Student: The target is a cyanobacterial RNA-binding protein, or possibly one domain of it: MDDKVQQGESWLENLLQLSGLDASVKHEAAHMADDGSCWIEIDASSLTPEQIQALTGSHGEVLDSMQYLINTTLNLGKQEGSQQPYTIELNGYRARRQAELKQIAENAVNRVLETGEEYEIPSLSSAERRQVHTYLKDYEHIKTESRGQEPDRRLVVRRLD

The starting design is a 76-residue minibinder: MKKKKKKKRKEFMKIVSELKVVVDEINSLKYDKYYDHPDGKISKGDKKIIKKLEKIEKKMKKLEKKLIKSFKEIIK

The two are predicted to dock like this:
Amino acid sequence: MDDKVQQGESWLENLLQLSGLDASVKHEAAHMADDGSCWIEIDASSLTPEQIQALTGSHGEVLDSMQYLINTTLNLGKQEGSQQPYTIELNGYRARRQAELKQIAENAVNRVLETGEEYEIPSLSSAERRQVHTYLKDYEHIKTESRGQEPDRRLVVRRLD
Amino acid sequence: MKKKKKKKRKEFMKIVSELKVVVDEINSLKYDKYYDHPDGKISKGDKKIIKKLEKIEKKMKKLEKKLIKSFKEIIK
């Protein structure tokens, strides 16, 4: 457990050093999430807003790519039971995005319950559609499904009754 | 200036996509090795797979260097 955290932190520190950034890992923020993912945070205190934006990308795609790299590098060739998933956080990006998805989902439910008409949530990634779907499972009288084909695939929220 | 950063980000994402293909190939070859010989004994077919893995792992290392260089361009 602690060995996996240190492996992830060391890998990320090395990437940051090789890239020439004056940034480090925020060691106190490292923790195991409920889903078994090891969360590792880049310390943004020495970074400019422009550098943070560059590390994140317009839709988190750069941060997601860094996360893909750590998971690939540290888990390549390991059996499924030996793998350790990692999540890389920067400047609260993932927490803010989760809160945004929660708000989007709640707004969709409110619109469906008020109008009785189904509502389509556009522009979510496959992972984001799954998160919203999971969040909405606890709502009575609400159903979700995905419609369309990538990149225009949408999550549709509708009323059961 | 914003267009130049978007272009560098697209270049980075292209390299990431190439790396994903190489990783998928490595995993497929390793899975084939274990399926064909569950007792772990090496055969003539295993030597061919090992040689393919060595070549692809060299390609992966080249892509990783290219990726780090592209990453550095994004954050400058």
């Amino acid at each position: 457990m602690d060995d996996k955290v240190q492996q992830g932190e060391s890998w990320l520190e090395n990437l940051l050093q090789l890239s020439g950034l004056d940034a480090s890992v925020k060691h106190e923020a490292a923790h195991m999430a409920d889903d078994g993912s090891c969360w590792i945070e880049i310390d943004a205190s020495s970074l400019t807003p422009e550098q943070i934006q560059a590390l994140t990308g317009s839709h988190g795609e750069v941060l997601d790519s860094m996360q893909y790299l750590i998971n690939t590098t540290l888990n390549l060739g390991k059996q499924e039971g030996s793998q350790q998933p990692y999540t890389i956080e920067l400047n609260g990006y993932r927490a803010r995005r989760q809160a945004e998805l929660k708000q989007i989902a709640e707004n969709a439910v409110n619109r469906v319950l008020e109008t009785g008409e189904e509502y389509e949530i556009p522009s979510l990634s496959s992972a984001e559609r799954r998160q919203v779907h999971t969040y909405l499972k606890d709502y009575e009288h609400i159903k979700t499904e995905s419609r369309g084909q990538e990149p225009d695939r949408r999550l549709v929220v509708r009323r059961l009754d | 200036m914003k267009k130049k950063k978007k272009k560098k980000r697209k270049e980075f994402m292209k390299i990431v996509s190439e790396l994903k293909v190489v990783v998928d190939e490595i995993n497929s070859l390793k899975y084939d090795k274990y399926y064909d010989h569950p007792d772990g004994k090496i055969s003539k077919g295993d030597k061919k797979i090992i040689k393919k893995l060595e070549k692809i792992e060299k390609k992966m290392k080249k892509l990783e260097k290219k990726l780090i260089k592209s990453f550095k361009e994004i954050i400058k």

How does it sit?

Tutor: It lays two helices across a mostly helical surface. On its first helix, Arg9 hydrogen-bonds to target Ser58 and forms a salt bridge with target Glu61. Phe12, Met13, Val16, Lys20, Val23 and Ile26 follow the target from Glu61 to Leu76. Its second helix brings Leu67, Ile68, Phe71 and Ile75 against a largely nonpolar patch that includes target Leu15, Leu18, Leu21, Leu55, Met66 and Leu69. All these structures and outcomes are computed predictions, not laboratory measurements. Each round edits the parent, the best binder so far.

Student: Does the Arg9Ala/Phe12Leu/Glu64Lys variant hold on to the target more tightly?

Tutor: Seemingly not; its predicted grip loosens greatly, and it has no reliable placement. Alanine cannot make Arg9's polar contacts, and leucine offers less surface than Phe12 laid on target Val62 and Ser65. Position 64, which only grazed target Thr73, reverses its charge. Any of these could contribute.

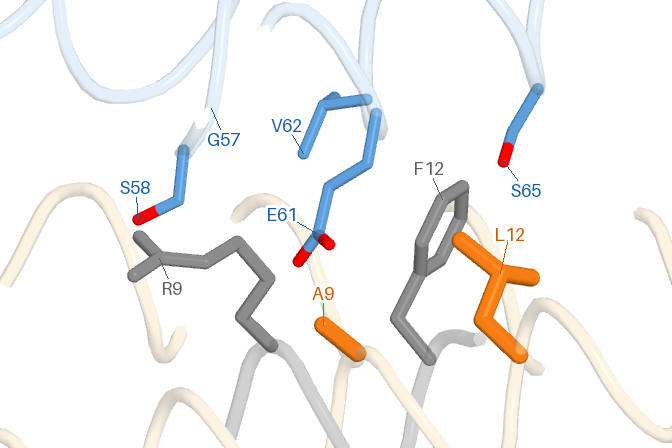
Arg9Ala and Phe12Leu near target Ser58, Glu61, Val62 and Ser65, with old side chains gray, new ones orange and target residues blue. These views use one predicted model apiece and draw its polar contacts as dashes; a bond that most other predictions lack is treated as absent in the text.

Student: What is predicted for complex formation with Lys20Met/Asn27Ile?

Tutor: It is predicted to be strongly disfavoured, with no trustworthy pose. Lys20 rested against target Tyr68, while Asn27 just brushed target Leu76 and Gly77. Both edits remove polar groups, and the old contacts don't show which matters.

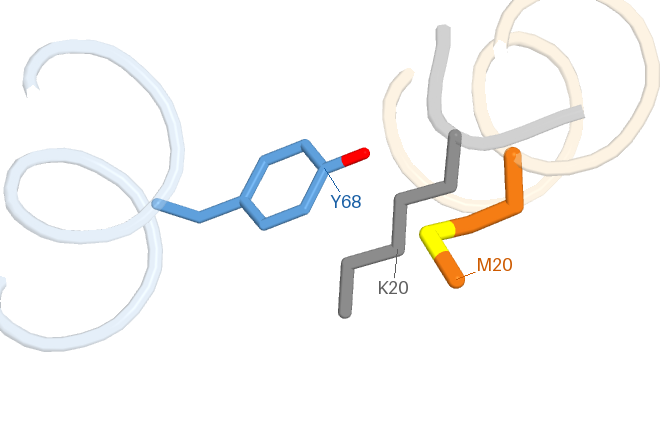
Lys20Met beside target Tyr68, with the variant laid onto the parent's pose.

Student: Assume Asn27Ile/Phe71Asn were introduced. Is binding predicted to drop?

Tutor: Yes, it's predicted to drop sharply, and the binder's position becomes uncertain. Phe71 nestled among target Leu15, Ser19, Leu55 and Met66, where a small polar amide is probably a poor substitute. But Asn27Ile has now appeared in both of the last two losses, so it remains suspect too.

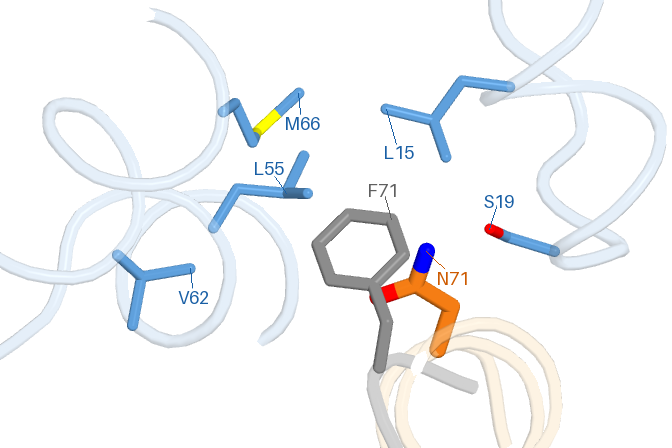
Phe71Asn near target Leu15, Ser19, Leu55 and Met66, overlaid on the parent's pose.

Student: Does Lys20Ile/Lys72His give a tighter hold?

Tutor: Seemingly not; the modelled hold is far weaker, without a dependable pose. The binder's lysines lay against target Tyr68 and Ser19, respectively. Both replacements are shorter and carry little or no charge, which might matter on this acidic target.

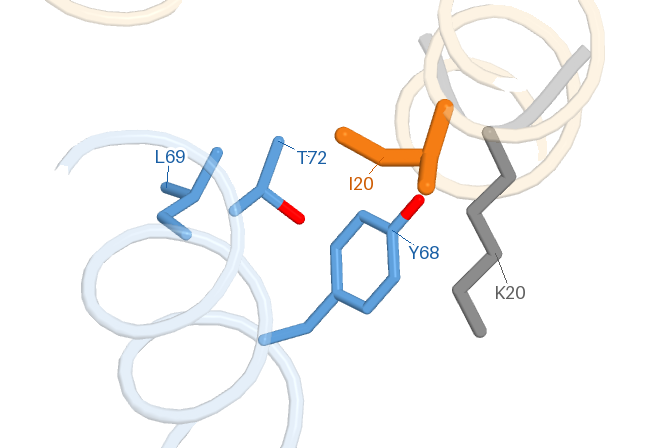
Lys20Ile near target Tyr68, Leu69 and Thr72, overlaid on the parent's pose.

Student: How should Lys20Trp/Phe71Trp affect complex formation?

Tutor: The prediction is strongly against it, again with no settled arrangement. Tryptophan may be too bulky beside target Tyr68, or in Phe71's niche by target Leu15 and Met66. Three replacements for Lys20 have now fared badly, though always alongside another edit.

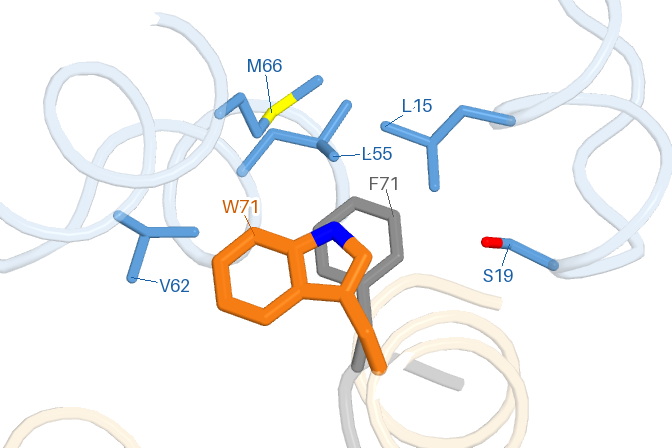
Phe71Trp near target Leu15, Ser19, Leu55 and Met66, overlaid on the parent's pose.

Student: With Ile74Leu/Ile75Phe, is binding predicted to drop?

Tutor: No, it's predicted to rise, and this becomes the parent. Near the end of the binder's second helix, Ile74 hardly reached target Ala54, whereas Leu74 packs against target Val62. Phe75 meets the same target residues as Ile75 did, Ser19, Leu21, Ala54 and Leu55, with a larger side chain. Binder Phe71 loses touch with target Leu55, and binder Lys72 with target Ser19. Better filling of this nonpolar patch plausibly outweighs those losses, though the credit belongs to the pair.

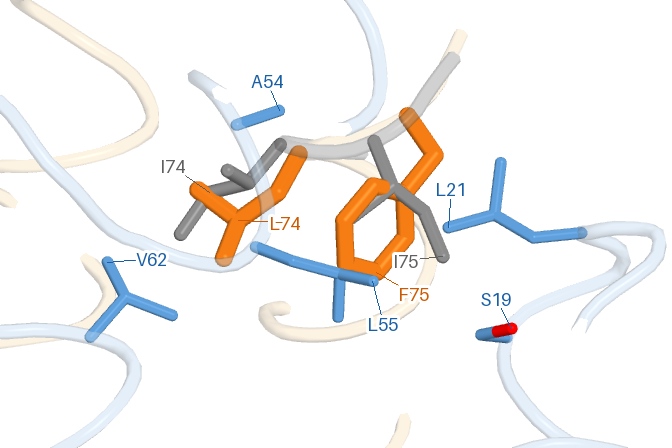
Ile74Leu and Ile75Phe beside target Ser19, Leu21, Ala54, Leu55 and Val62.

Student: Does the Arg9Lys/Val16Gln variant grip more tightly?

Tutor: Seemingly not; its predicted grip is much looser, and its placement unreliable. Lysine keeps the charge but may not reproduce Arg9's hydrogen bond to target Ser58. Glutamine puts a longer, polar side chain where compact Val16 met target Ser65. Either could be responsible.

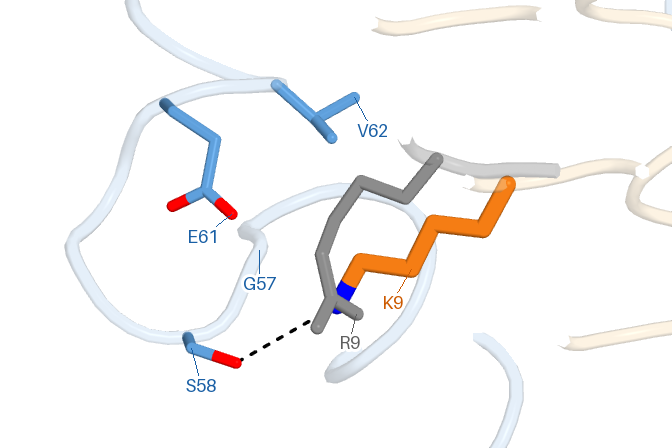
Arg9Lys near target Gly57, Ser58, Glu61 and Val62.

Student: What outcome is expected for complex formation with Arg9Lys/Phe71Met?

Tutor: It is expected to be heavily disfavoured, with no convincing pose. Methionine is nonpolar, but lacks the flat ring that Phe71 set against target Leu15, Ser19 and Met66. Phenylalanine may fit that niche especially well, although the repeated Arg9Lys could also explain the loss.

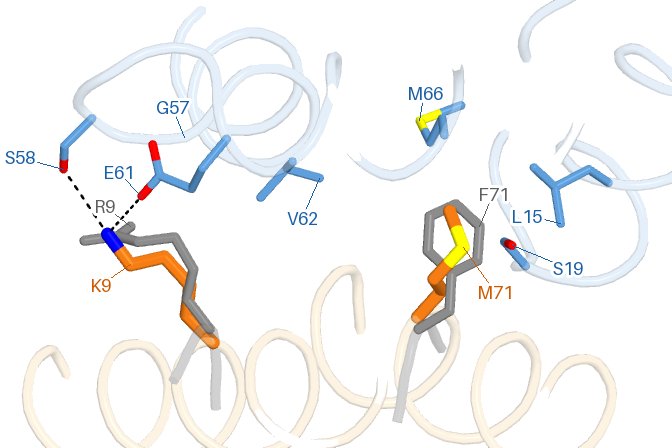
Arg9Lys and Phe71Met, with target Leu15, Ser19, Ser58, Glu61 and Met66.

Student: Suppose Arg9Glu/Tyr34Trp/Ile68Leu were introduced. Is binding predicted to fall?

Tutor: Yes, it's predicted to fall steeply. Glu9 packs against target Gly57, Ser58 and Val62 and hydrogen-bonds to Ser58, including its backbone. However, the salt bridge with target Glu61 gives way to two neighbouring negative charges. Binder residue 68 still meets target Leu18, and residue 34 has no lasting contact before or after.

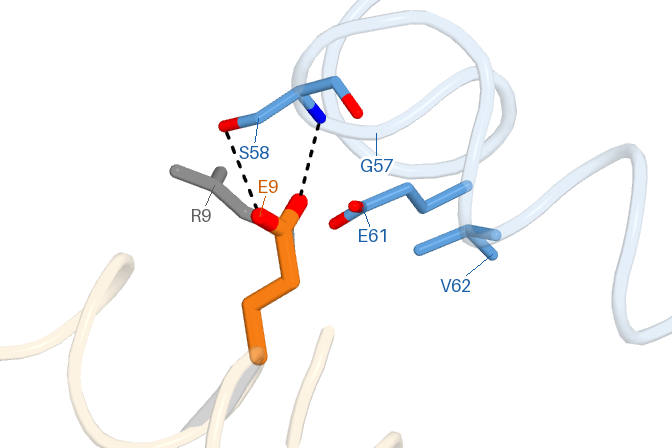
Arg9Glu beside target Gly57, Ser58, Glu61 and Val62.

Student: Does Arg9Glu/Tyr34Trp alone hold on more tightly than the parent?

Tutor: Seemingly not; the computed grip is again far looser, so the loss doesn't require Ile68Leu. Glu9 makes the same contacts, and Trp34 stays off the target. These contacts can't tell us which edit is costly.

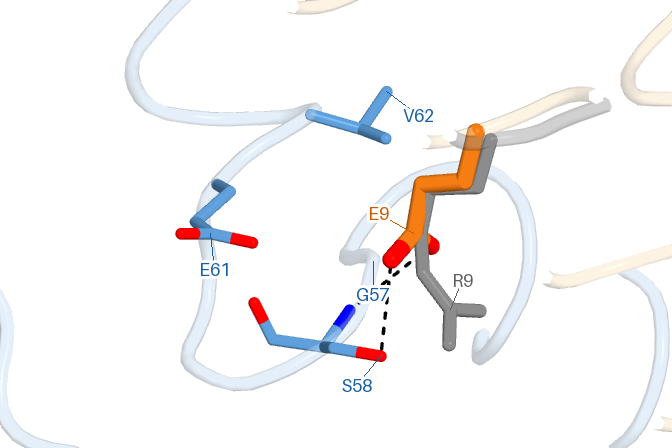
Arg9Glu near target Gly57, Ser58, Glu61 and Val62.

Student: And what is the prediction for complex formation with Arg9Glu/Met13Leu?

Tutor: It is predicted to be favoured, and both edits pass into the new parent. Glu9 again bonds to the target's Ser58 loop and sits near target Glu61. Leu13 packs against that same Glu61, as Met13 did. So the salt bridge is dispensable here, and charge repulsion alone cannot account for the previous two losses. Having leucine at 13 or keeping tyrosine at 34 apparently matters, but the contacts don't reveal why.

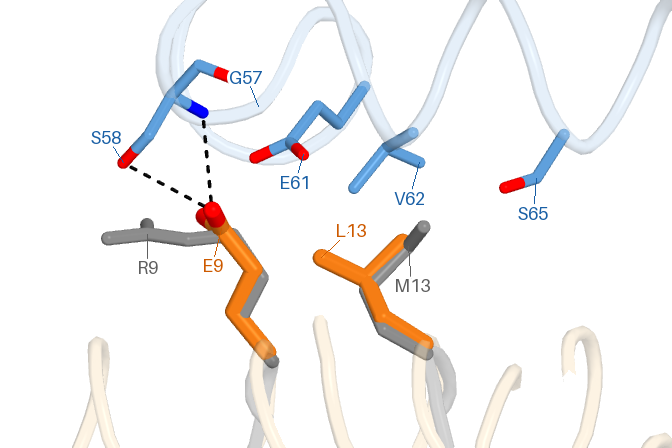
Arg9Glu and Met13Leu beside target Gly57, Ser58, Glu61, Val62 and Ser65.

Student: Assume Glu9Phe/Phe75Leu. Is binding predicted to drop?

Tutor: Yes, a large drop is predicted, and the binder sits differently. Phe9 leaves the target's Ser58 loop for its Leu15, Leu18 and Ser19. Leu75 touches target Leu18 instead of the patch Phe75 covered. Losing hydrogen bonds at one end and a ring at the other may unseat the original arrangement.

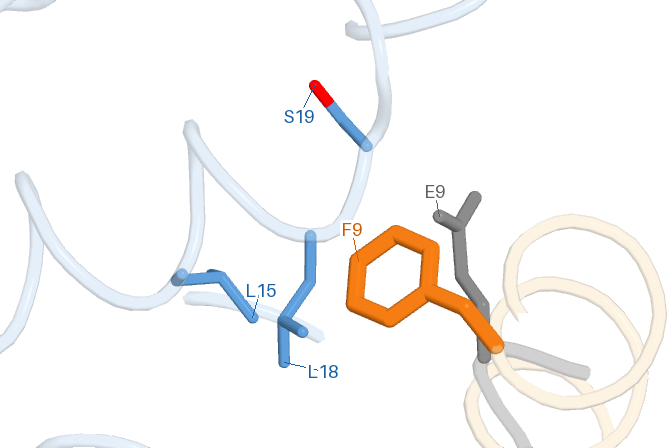
Glu9Phe near target Leu15, Leu18 and Ser19, with the parent laid onto the new pose.

Student: Does the Val16Ile/Lys30Leu variant hold more tightly?

Tutor: Seemingly not; its predicted grip stays similar, so the parent stays. Ile16 keeps the contact with target Ser65 and also reaches target Leu69, while residue 30 still only skims target Gly77. Binder Ile26 picks up target Leu76, and binder Phe71 picks up target Leu18. Extra contacts need not mean a better design.

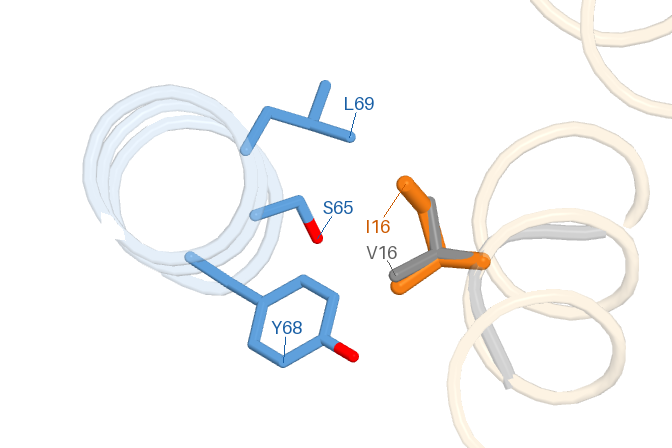
Val16Ile beside target Ser65, Tyr68 and Leu69.

Student: What should Glu18Lys/Lys48Pro do to complex formation?

Tutor: It is predicted to leave it essentially unaffected, and neither edit is kept. These binder positions, one on each helix, make no sustained target contact before or after. That probably explains why a charge reversal and a normally helix-breaking proline pass with so little effect.

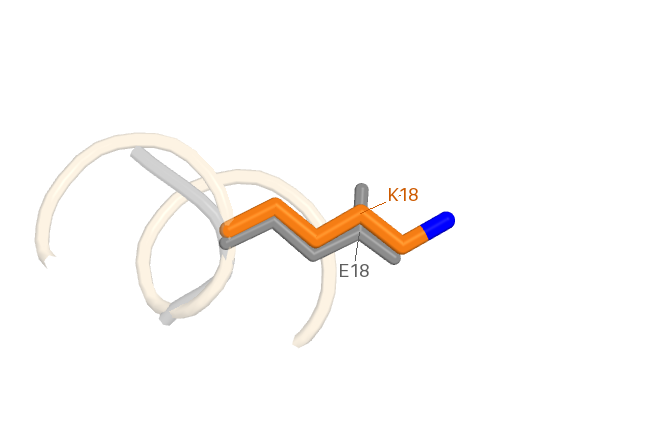
Glu18Lys, with no target residue close enough to be drawn.

Student: If Lys5Gln/Asn27Lys/Ile56Leu were introduced, is binding predicted to drop?

Tutor: No, it's predicted to rise, and all three are carried forward. Where Asn27 only brushed target Leu76, Lys27 packs against it, plausibly using its long hydrocarbon stem. Binder residue 5 trades a faint touch on target Glu50 for one on target Ala54, and residue 56 stays clear of the interface. Lys27 is the most visible change, but its effect isn't isolated.

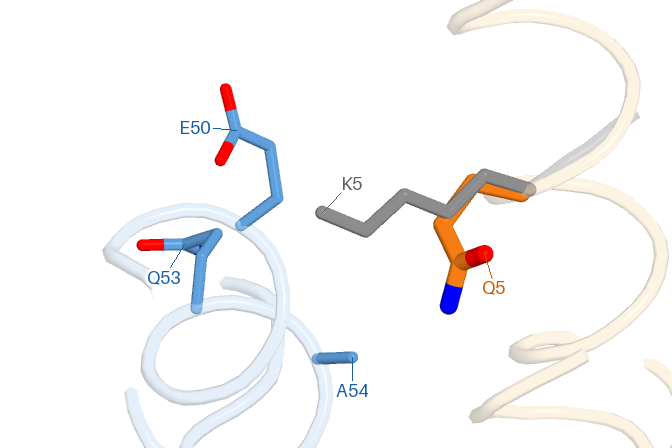
Lys5Gln near target Glu50, Gln53 and Ala54.

Student: Does Leu19Asp/Tyr34Trp tighten the hold?

Tutor: Seemingly not; the modelled hold is about the same, and the parent stays. Binder Leu19 grazed target Tyr68 and Leu69, whereas Asp19 hydrogen-bonds to Tyr68. That tyrosine also gains packing from binder Val16 and a backbone hydrogen bond with binder Lys20. Trp34 remains off the interface. The cost of taking aspartate away from water might offset the new bonds, or the two edits might cancel.

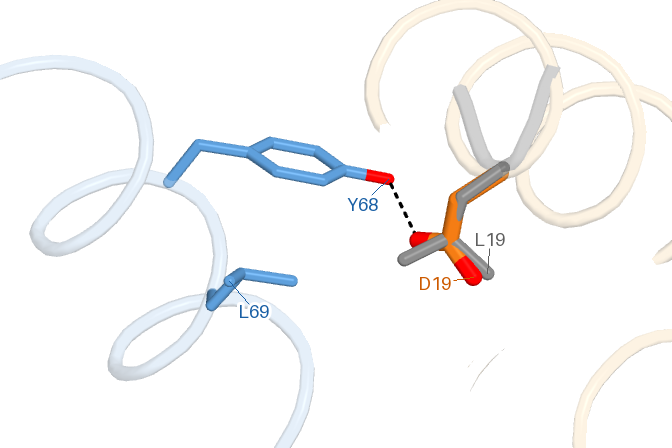
Leu19Asp beside target Tyr68 and Leu69.

Student: Which design comes out best overall?

Tutor: The one carrying Lys5Gln/Arg9Glu/Met13Leu/Asn27Lys/Ile56Leu/Ile74Leu/Ile75Phe. It is predicted to bind far better than the start, with a confidently modelled interface: MKKKQKKKEKEFLKIVSELKVVVDEIKSLKYDKYYDHPDGKISKGDKKIIKKLEKLEKKMKKLEKKLIKSFKELFK

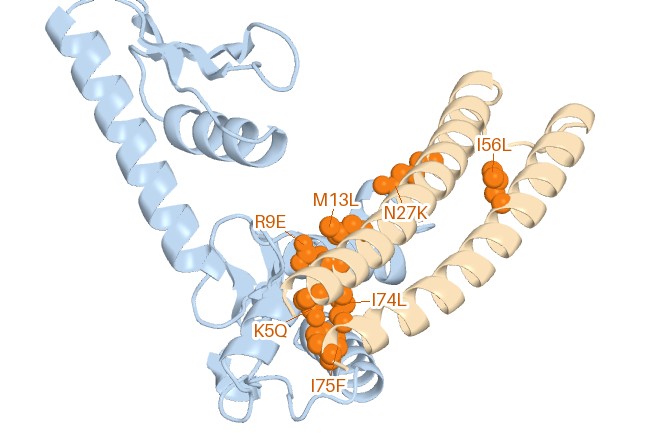
The final complex, with the target pale blue, the binder pale orange and side chains that differ from the start as orange spheres.

Student: So what does this target want from a binder?

Tutor: The predictions favour nonpolar side chains on the second helix: Phe71 against target Leu15, Leu55 and Met66, Leu74 against target Val62, and Phe75 over target Leu21, Ala54 and Leu55. Binder Leu67 and Ile68 support them on target Leu69 and Leu18.

On the first helix, they favour Glu9 hydrogen-bonding to target Ser58, in company with Leu13 against target Glu61. Binder Phe12 and a valine or isoleucine at 16 cover target Ser65, and Val23 meets target Thr72. Long lysines at 20 and 27 lie against target Tyr68 and Leu76.

They argue against replacing binder Phe71 or Lys20, shrinking Phe75, or using alanine, lysine or phenylalanine at 9, isoleucine at 27 or glutamine at 16. They also disfavour pairing Glu9 with Trp34 while Met13 remains. Every edit came in combination, so these are preferences for sets of side chains more than rules for any one position.